User: What surface does this 83-residue minibinder cover on its target, a Capnocytophaga hydrolase?

Target: MIKRTFIIAAIAGALAACSGNNASKAEANGAETSTEIVMQLTDSIKKLNEQVDELGNFSFQTNELAQQYFDELGIDNPSQLVINALMELNLKDKNPYIKSETNDKYLINNIRILNQKWVICNFSDTRLWGELLLEYHIDGNKNVTFKVLDELLHPSDRE

Starting binder: GMDDYIERLKKLFEENGFKDVEVALALSEEEDPDGILYNGLAKVKDKDGNTLKIYFTVVIDPDDDEKNNLQIKNISEVPEELQ

The two are predicted to dock like this:
């Protein structure tokens, strides 16, 4: 009786198990396995974040001067305004900026705002894909306009 | 894939009383701990026939087979649109 009470009290930090020495061992082994998995995932996430930071150069999100440009103009959340305007193009019958021919419809799939002036997108139909480099402008009414700088159509998928 | 997510979002808007629903998605640059984050736009008609544009973000866990693996995280203010 007392020995069991001490074991349970001694496992107060692991009391979630609450079922004697075998449960304490199983919980302890489970906790070690869970700790190793968490550390392994944490290391993998850290390495992925470092790779994303290195590959994320040329992004508005990491460009303090570009962000300051819009802050000084009093334009809140400029990235969202640009994204919203590009998403509206997907609802048109035809994207007015993509000159490449298609029997289907080109849709923008991915958007990267590079700085206060440029945005790049991927676009595709059912068979082909390409890239669209745009200059953008946000006016004082939060209207976004685009100018095509270049368009690249690939003969295969995005690979 | 994407077509499935778009169809499920159309159904969701239809279930909430919207008609003539069109949905667009594009991958977000933002990260979300719950899955893959997408930028979304829905063009819909309300019960009075007014055309509305709804901007939202949605997170999708492609590894979860449950119906709730698609969650709208944010809905922007519904823009007024004149026909």
């Amino acid at each position: 009786m007392i020995k069991r009470t001490f074991i349970i009290a001694a496992i107060a930090g692991a009391l979630a198990a609450c079922s004697g020495n075998n449960a304490s061992k199983a919980e302890a082994n489970g906790a070690e396995t869970s700790t190793e998995i968490v550390m392994q995932l944490t290391d993998s996430i850290k390495k992925l974040n470092e790779q994303v930071d290195e590959l994320g150069n040329f992004s508005f999100q990491t460009n303090e001067l570009a962000q300051q440009y819009f802050d000084e103009l009093g334009i809140d959340n400029p990235s969202q305004l640009v994204i919203n305007a590009l998403m509206e193009l997907n609802l048109k019958d035809k994207n007015p900026y993509i000159k490449s021919e298609t029997n289907d419809k080109y849709l923008i799939n991915n958007i990267r705002i590079l700085n206060q002036k440029w945005v790049i997108c991927n676009f595709s139909d059912t068979r082909l894909w390409g890239e669209l480099l745009l200059e953008y402008h946000i006016d004082g009414n939060k209207n976004v306009t685009f100018k095509v700088l270049d368009e690249l159509l690939h003969p295969s998928d995005r690979e | 894939g994407m077509d499935d997510y778009i169809e499920r979002l159309k159904k969701l808007f239809e279930e909430n009383g919207f008609k003539d629903v069109e949905v667009a998605l594009a991958l977000s640059e933002e990260e979300d701990p719950d899955g893959i984050l997408y930028n979304g736009l829905a063009k819909v008609k309300d019960k009075d026939g007014n055309t509305l544009k709804i901007y939202f973000t949605v997170v999708i866990d492609p590894d979860d087979d449950e119906k709730n693996n698609l969650q709208i995280k944010n809905i922007s203010e519904v823009p007024e649109e004149l026909q």

Expert: Its sheet covers a target helix bearing Ile83, Met87, Glu88 and Leu91, and pairs with a target strand at Asn109, near Arg112. All structures and outcomes here are computed predictions, untested by experiment.

User: With that binder as the baseline, what do G40Y and Y55S do?

Expert: Predicted affinity is much lower. In the binder's sheet, Gly40 only grazes target Met87, while Tyr55 lies against target Asn84 and hydrogen-bonds to Glu88. Added bulk or the missing ring could be responsible, but the candidate has no reliable placement.

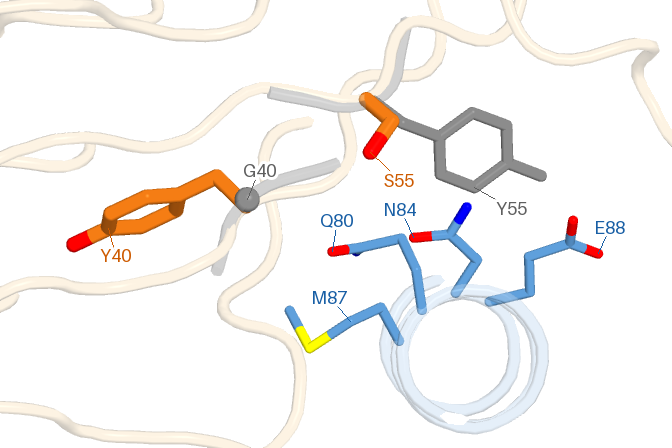
G40Y and Y55S near target Met87 and Glu88, with old side chains gray, new ones orange and target residues blue. These views use one predicted model apiece and draw its polar contacts as dashes; the description keeps to bonds found in a majority of the models.

User: What about L25A, E31M, N39L and L41F?

Expert: They bring a large predicted loss. On the binder's second strand, Asn39 meets target Ile83, and Leu41 nestles against target Met87, Glu88 and Leu91. Phenylalanine may crowd that spot, though the new contacts are uncertain.

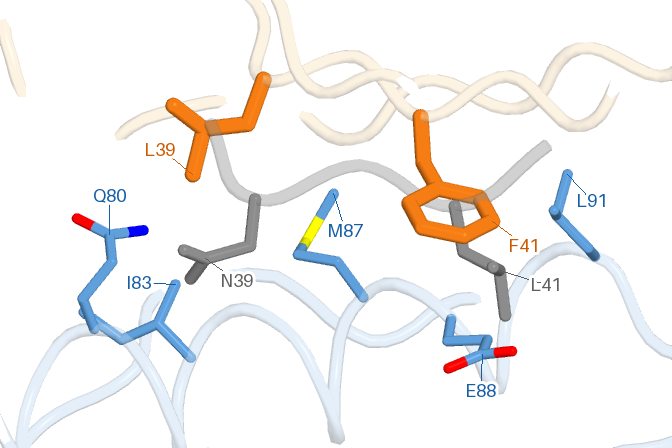
L41F and N39L beside target Ile83, Met87 and Leu91.

User: And A26H, L27V, E29S and Y55Q?

Expert: These are predicted to diminish binding sharply, leaving no dependable pose. Binder Ala26 fits against target Met87 and Asn109, where histidine may be too big. Serine also cannot keep the salt bridge from binder loop residue Glu29 to target Arg112.

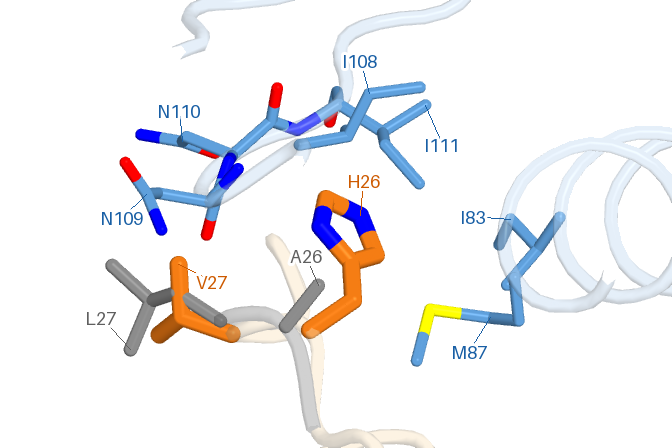
A26H and L27V near target Met87, Asn109 and Asn110.

User: How do E22I, E29L, N39W and Y55L fare?

Expert: Predicted affinity is far lower, and the docking is unresolved. Leucines cannot reproduce the hydrogen bonds from binder Glu29 and Tyr55 to target Gln61 and Glu88, which may contribute.

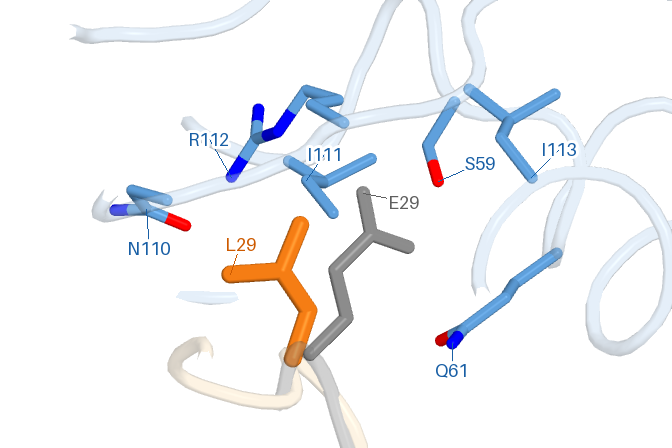
E29L beside target Gln61 and Arg112.

User: What happens with E14K, E29D, E30K and K53F?

Expert: There is a predicted loss, with no trustworthy placement. Binder Lys53, on the third strand, gives up the charge that pairs with target Glu88. The new loop lysine might also be unwelcome near target Arg112.

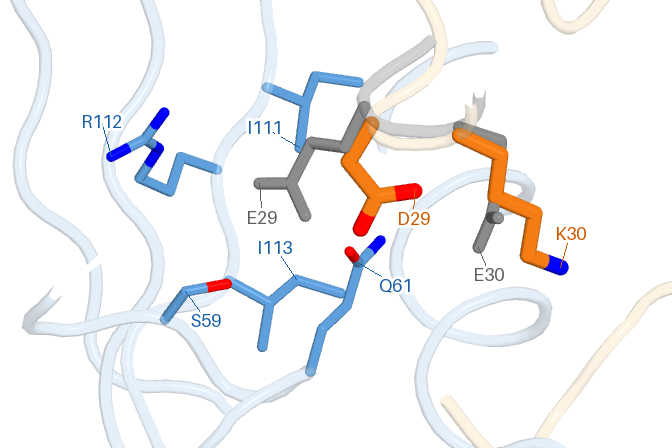
E29D and E30K near target Gln61 and Arg112.

User: And E31D, N39D, L41R and K43I?

Expert: The predicted loss is large. Binder Asn39, Leu41 and Lys43 cover the target helix from Ile83 to Leu91. New charges plausibly suit that greasy surface poorly, although the model cannot settle on a complex.

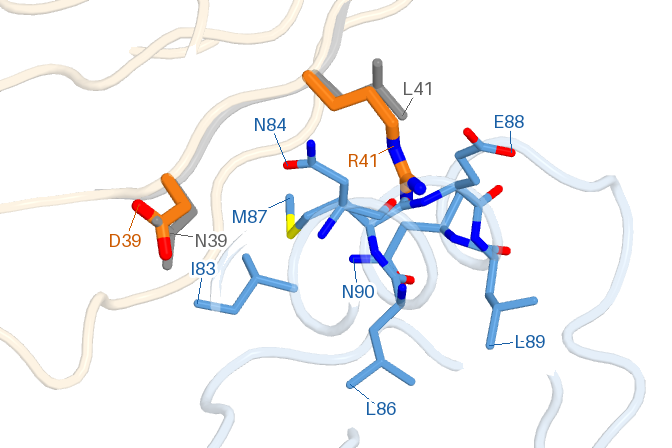
L41R and N39D against target Ile83, Met87 and Glu88.

User: What do A24V and N39H do?

Expert: They are predicted to boost binding. On the binder's first strand, Ala24 reaches only target Leu91, whereas valine also meets Met87 and Asn90. Binder His39 keeps target Ile83 and adds Met87, and binder Glu29 gains a hydrogen bond to target Ser59. Fuller burial of the methionine may explain the gain, and both changes enter the baseline.

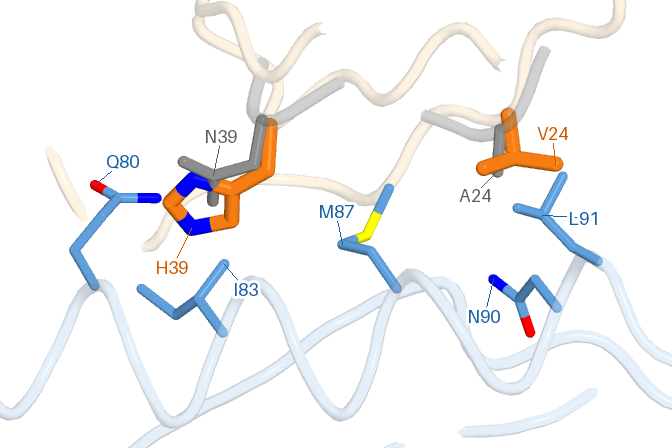
A24V and N39H around target Ile83, Met87 and Leu91.

User: How about V24A with L27P?

Expert: Predicted affinity is much lower, with no credible pose. Binder Leu27 makes a backbone hydrogen bond to target Asn109. Proline lacks an amide hydrogen and distorts strands, so it is a likelier cause than restoring the original alanine.

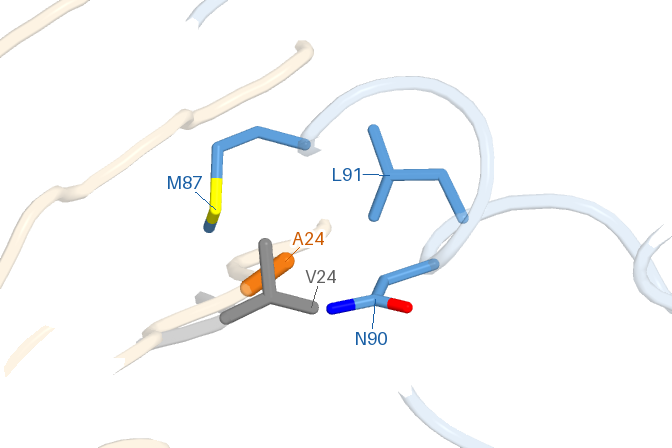
V24A beside target Met87, Asn90 and Leu91.

User: And L25M with E29H?

Expert: This candidate shows a large predicted loss and cannot be placed reliably. Binder Leu25 only brushes the target, while Glu29 engages target Ser59, Gln61 and Arg112. Histidine may be a poor substitute for that acid.

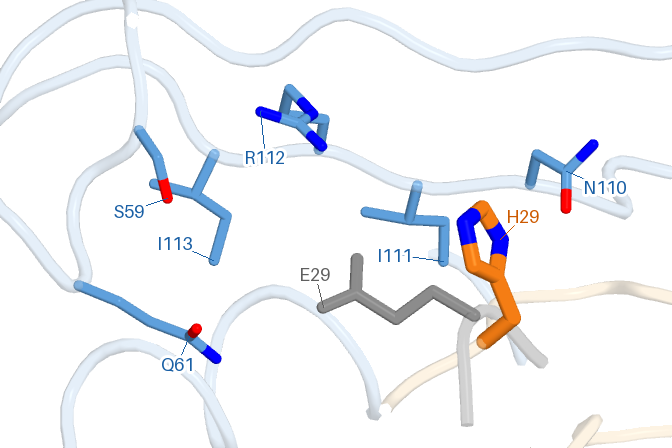
E29H among target Ser59, Gln61 and Arg112.

User: What follows from L27A, P33I, H39E and K53G?

Expert: They are predicted to diminish binding greatly. The replaced binder side chains include Leu27 against target Asn110, His39 against target Ile83 and Met87, and Lys53 paired with target Glu88. With the new geometry uncertain, any could matter.

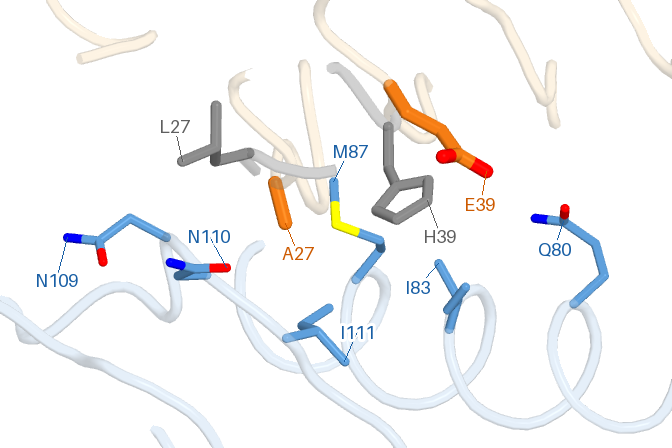
H39E and L27A near target Ile83, Met87 and Asn110.

User: What about A26G and E29D?

Expert: Predicted affinity is lower. Binder Gly26 barely reaches target Met87, and binder Asp29 keeps the salt bridge but loses the hydrogen bonds to target Ser59 and Gln61. The binder shifts: its Val24 leaves target Met87, and its Leu27 backbone bond moves from target Asn109 to Asn110. Alanine's methyl may help hold the alignment.

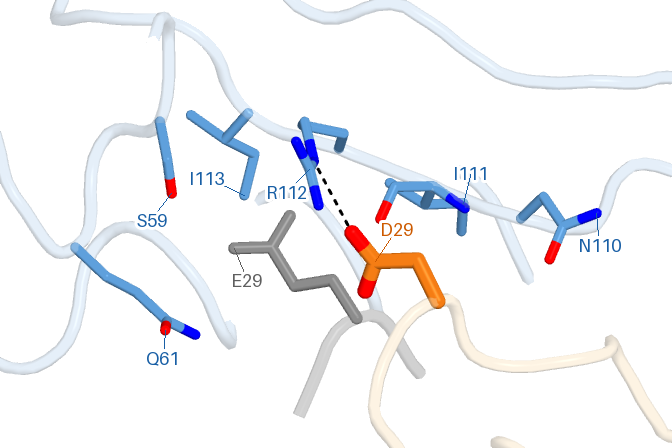
E29D beside target Ser59, Gln61 and Arg112.

User: And N16Q, Y55F, Q71P and V78I?

Expert: The result is a large predicted gain, and all four join the baseline. Binder Phe55 still rests on target Asn84 and Glu88 without tyrosine's hydrogen bond, suggesting the hydroxyl is dispensable. Binder loop residue Ile78 reaches target Gln80, where the smaller valine has no lasting contact. Binder Gln16 and Pro71 stay off the interface, and no change can be credited alone.

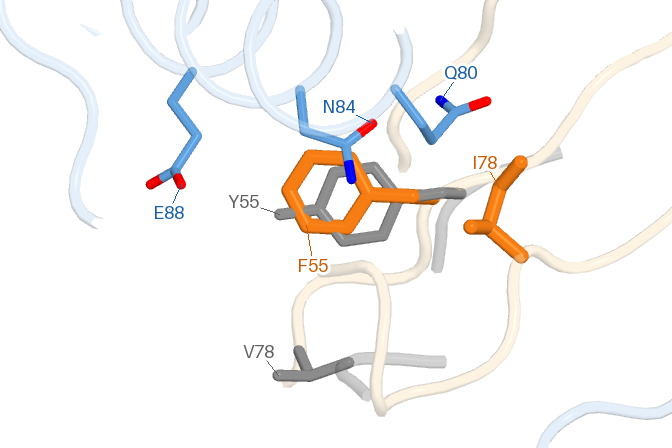
Y55F and V78I near target Gln80, Asn84 and Glu88.

User: How do I54M, I78S, E80Q and L82Q fare?

Expert: Predicted affinity is far lower. Binder Ser78 hardly reaches target Gln80, binder Gln82 loses leucine's light contacts around target Leu81, and the pose moves. Reduced nonpolar packing is a plausible cause, though the other two changes could act through the fold.

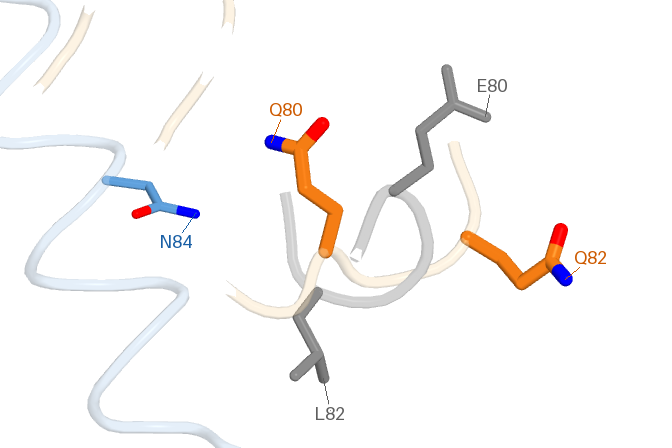
L82Q and E80Q with target Asn84.

User: What do E29D and L82Q do together?

Expert: Predicted affinity is essentially unchanged, so the baseline stays. There, binder Glu29 contacts target Ser59 and Gln61 without a salt bridge. Asp29 hydrogen-bonds to both and pairs with target Arg112. Binder Leu27 gains a backbone bond to target Ile111, while binder Glu30 loses its bond to target Gln61, so the effects may cancel. Binder Gln82 skims target Leu81 and appears tolerable here.

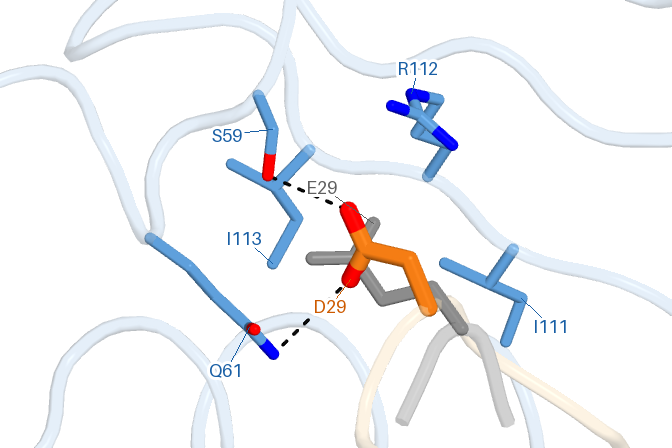
E29D near target Ser59, Gln61 and Arg112.

User: And F18Y with E29D?

Expert: That pair gives a predicted loss. Binder Asp29 bonds with target Gln61 and Arg112 but lets go of Ser59. Binder loop position 18 stays clear of the target either way. The contacts do not clearly explain the result; the added hydroxyl might disturb the fold.

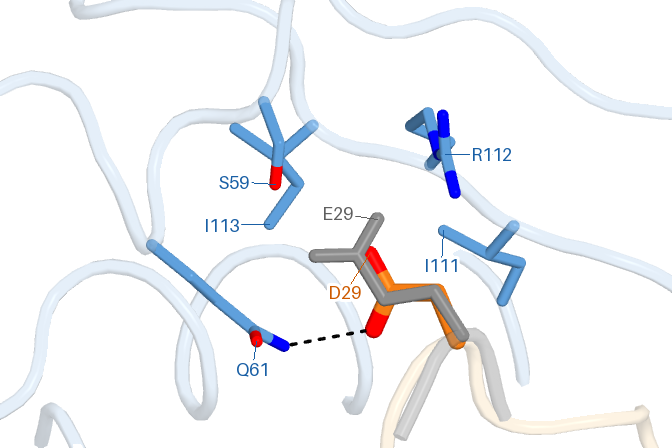
E29D with target Ser59, Gln61 and Arg112.

User: Which design comes out best overall?

Expert: The candidate carrying N16Q, A24V, N39H, Y55F, Q71P and V78I, whose predicted affinity is much higher than the starting binder's.

Final binder: GMDDYIERLKKLFEEQGFKDVEVVLALSEEEDPDGILYHGLAKVKDKDGNTLKIFFTVVIDPDDDEKNNLPIKNISEIPEELQ

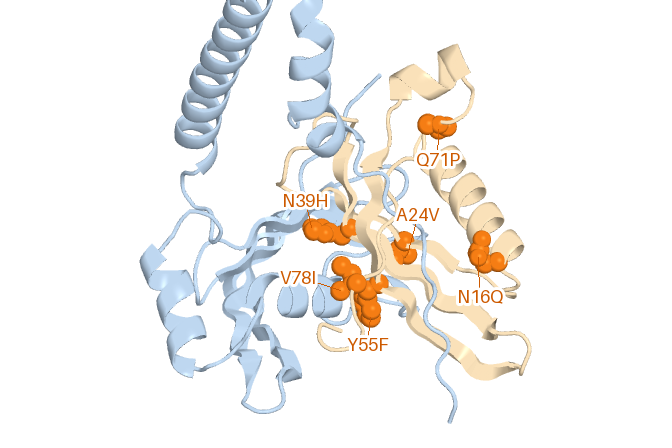
The final complex, with the target pale blue, the binder pale orange and side chains that differ from the start as orange spheres.

User: What does this target want from a binder?

Expert: The predictions favor snug, uncharged cover over target Ile83, Met87 and Leu91, supplied by binder Val24, small Ala26, His39 and Leu41, with binder Leu27 pairing its backbone to target Asn109. They also favor a ring at binder position 55 and lysine at 53 beside target Glu88, nonpolar binder Ile78 against target Gln80, and an acid at binder position 29 near target Ser59, Gln61 and Arg112. Aspartate shows no advantage over glutamate there.

They disfavor proline in the pairing strand, new charges against the nonpolar patch, and shrinking side chains that pack on the target. Because every candidate combines changes, these preferences for single positions remain inferences.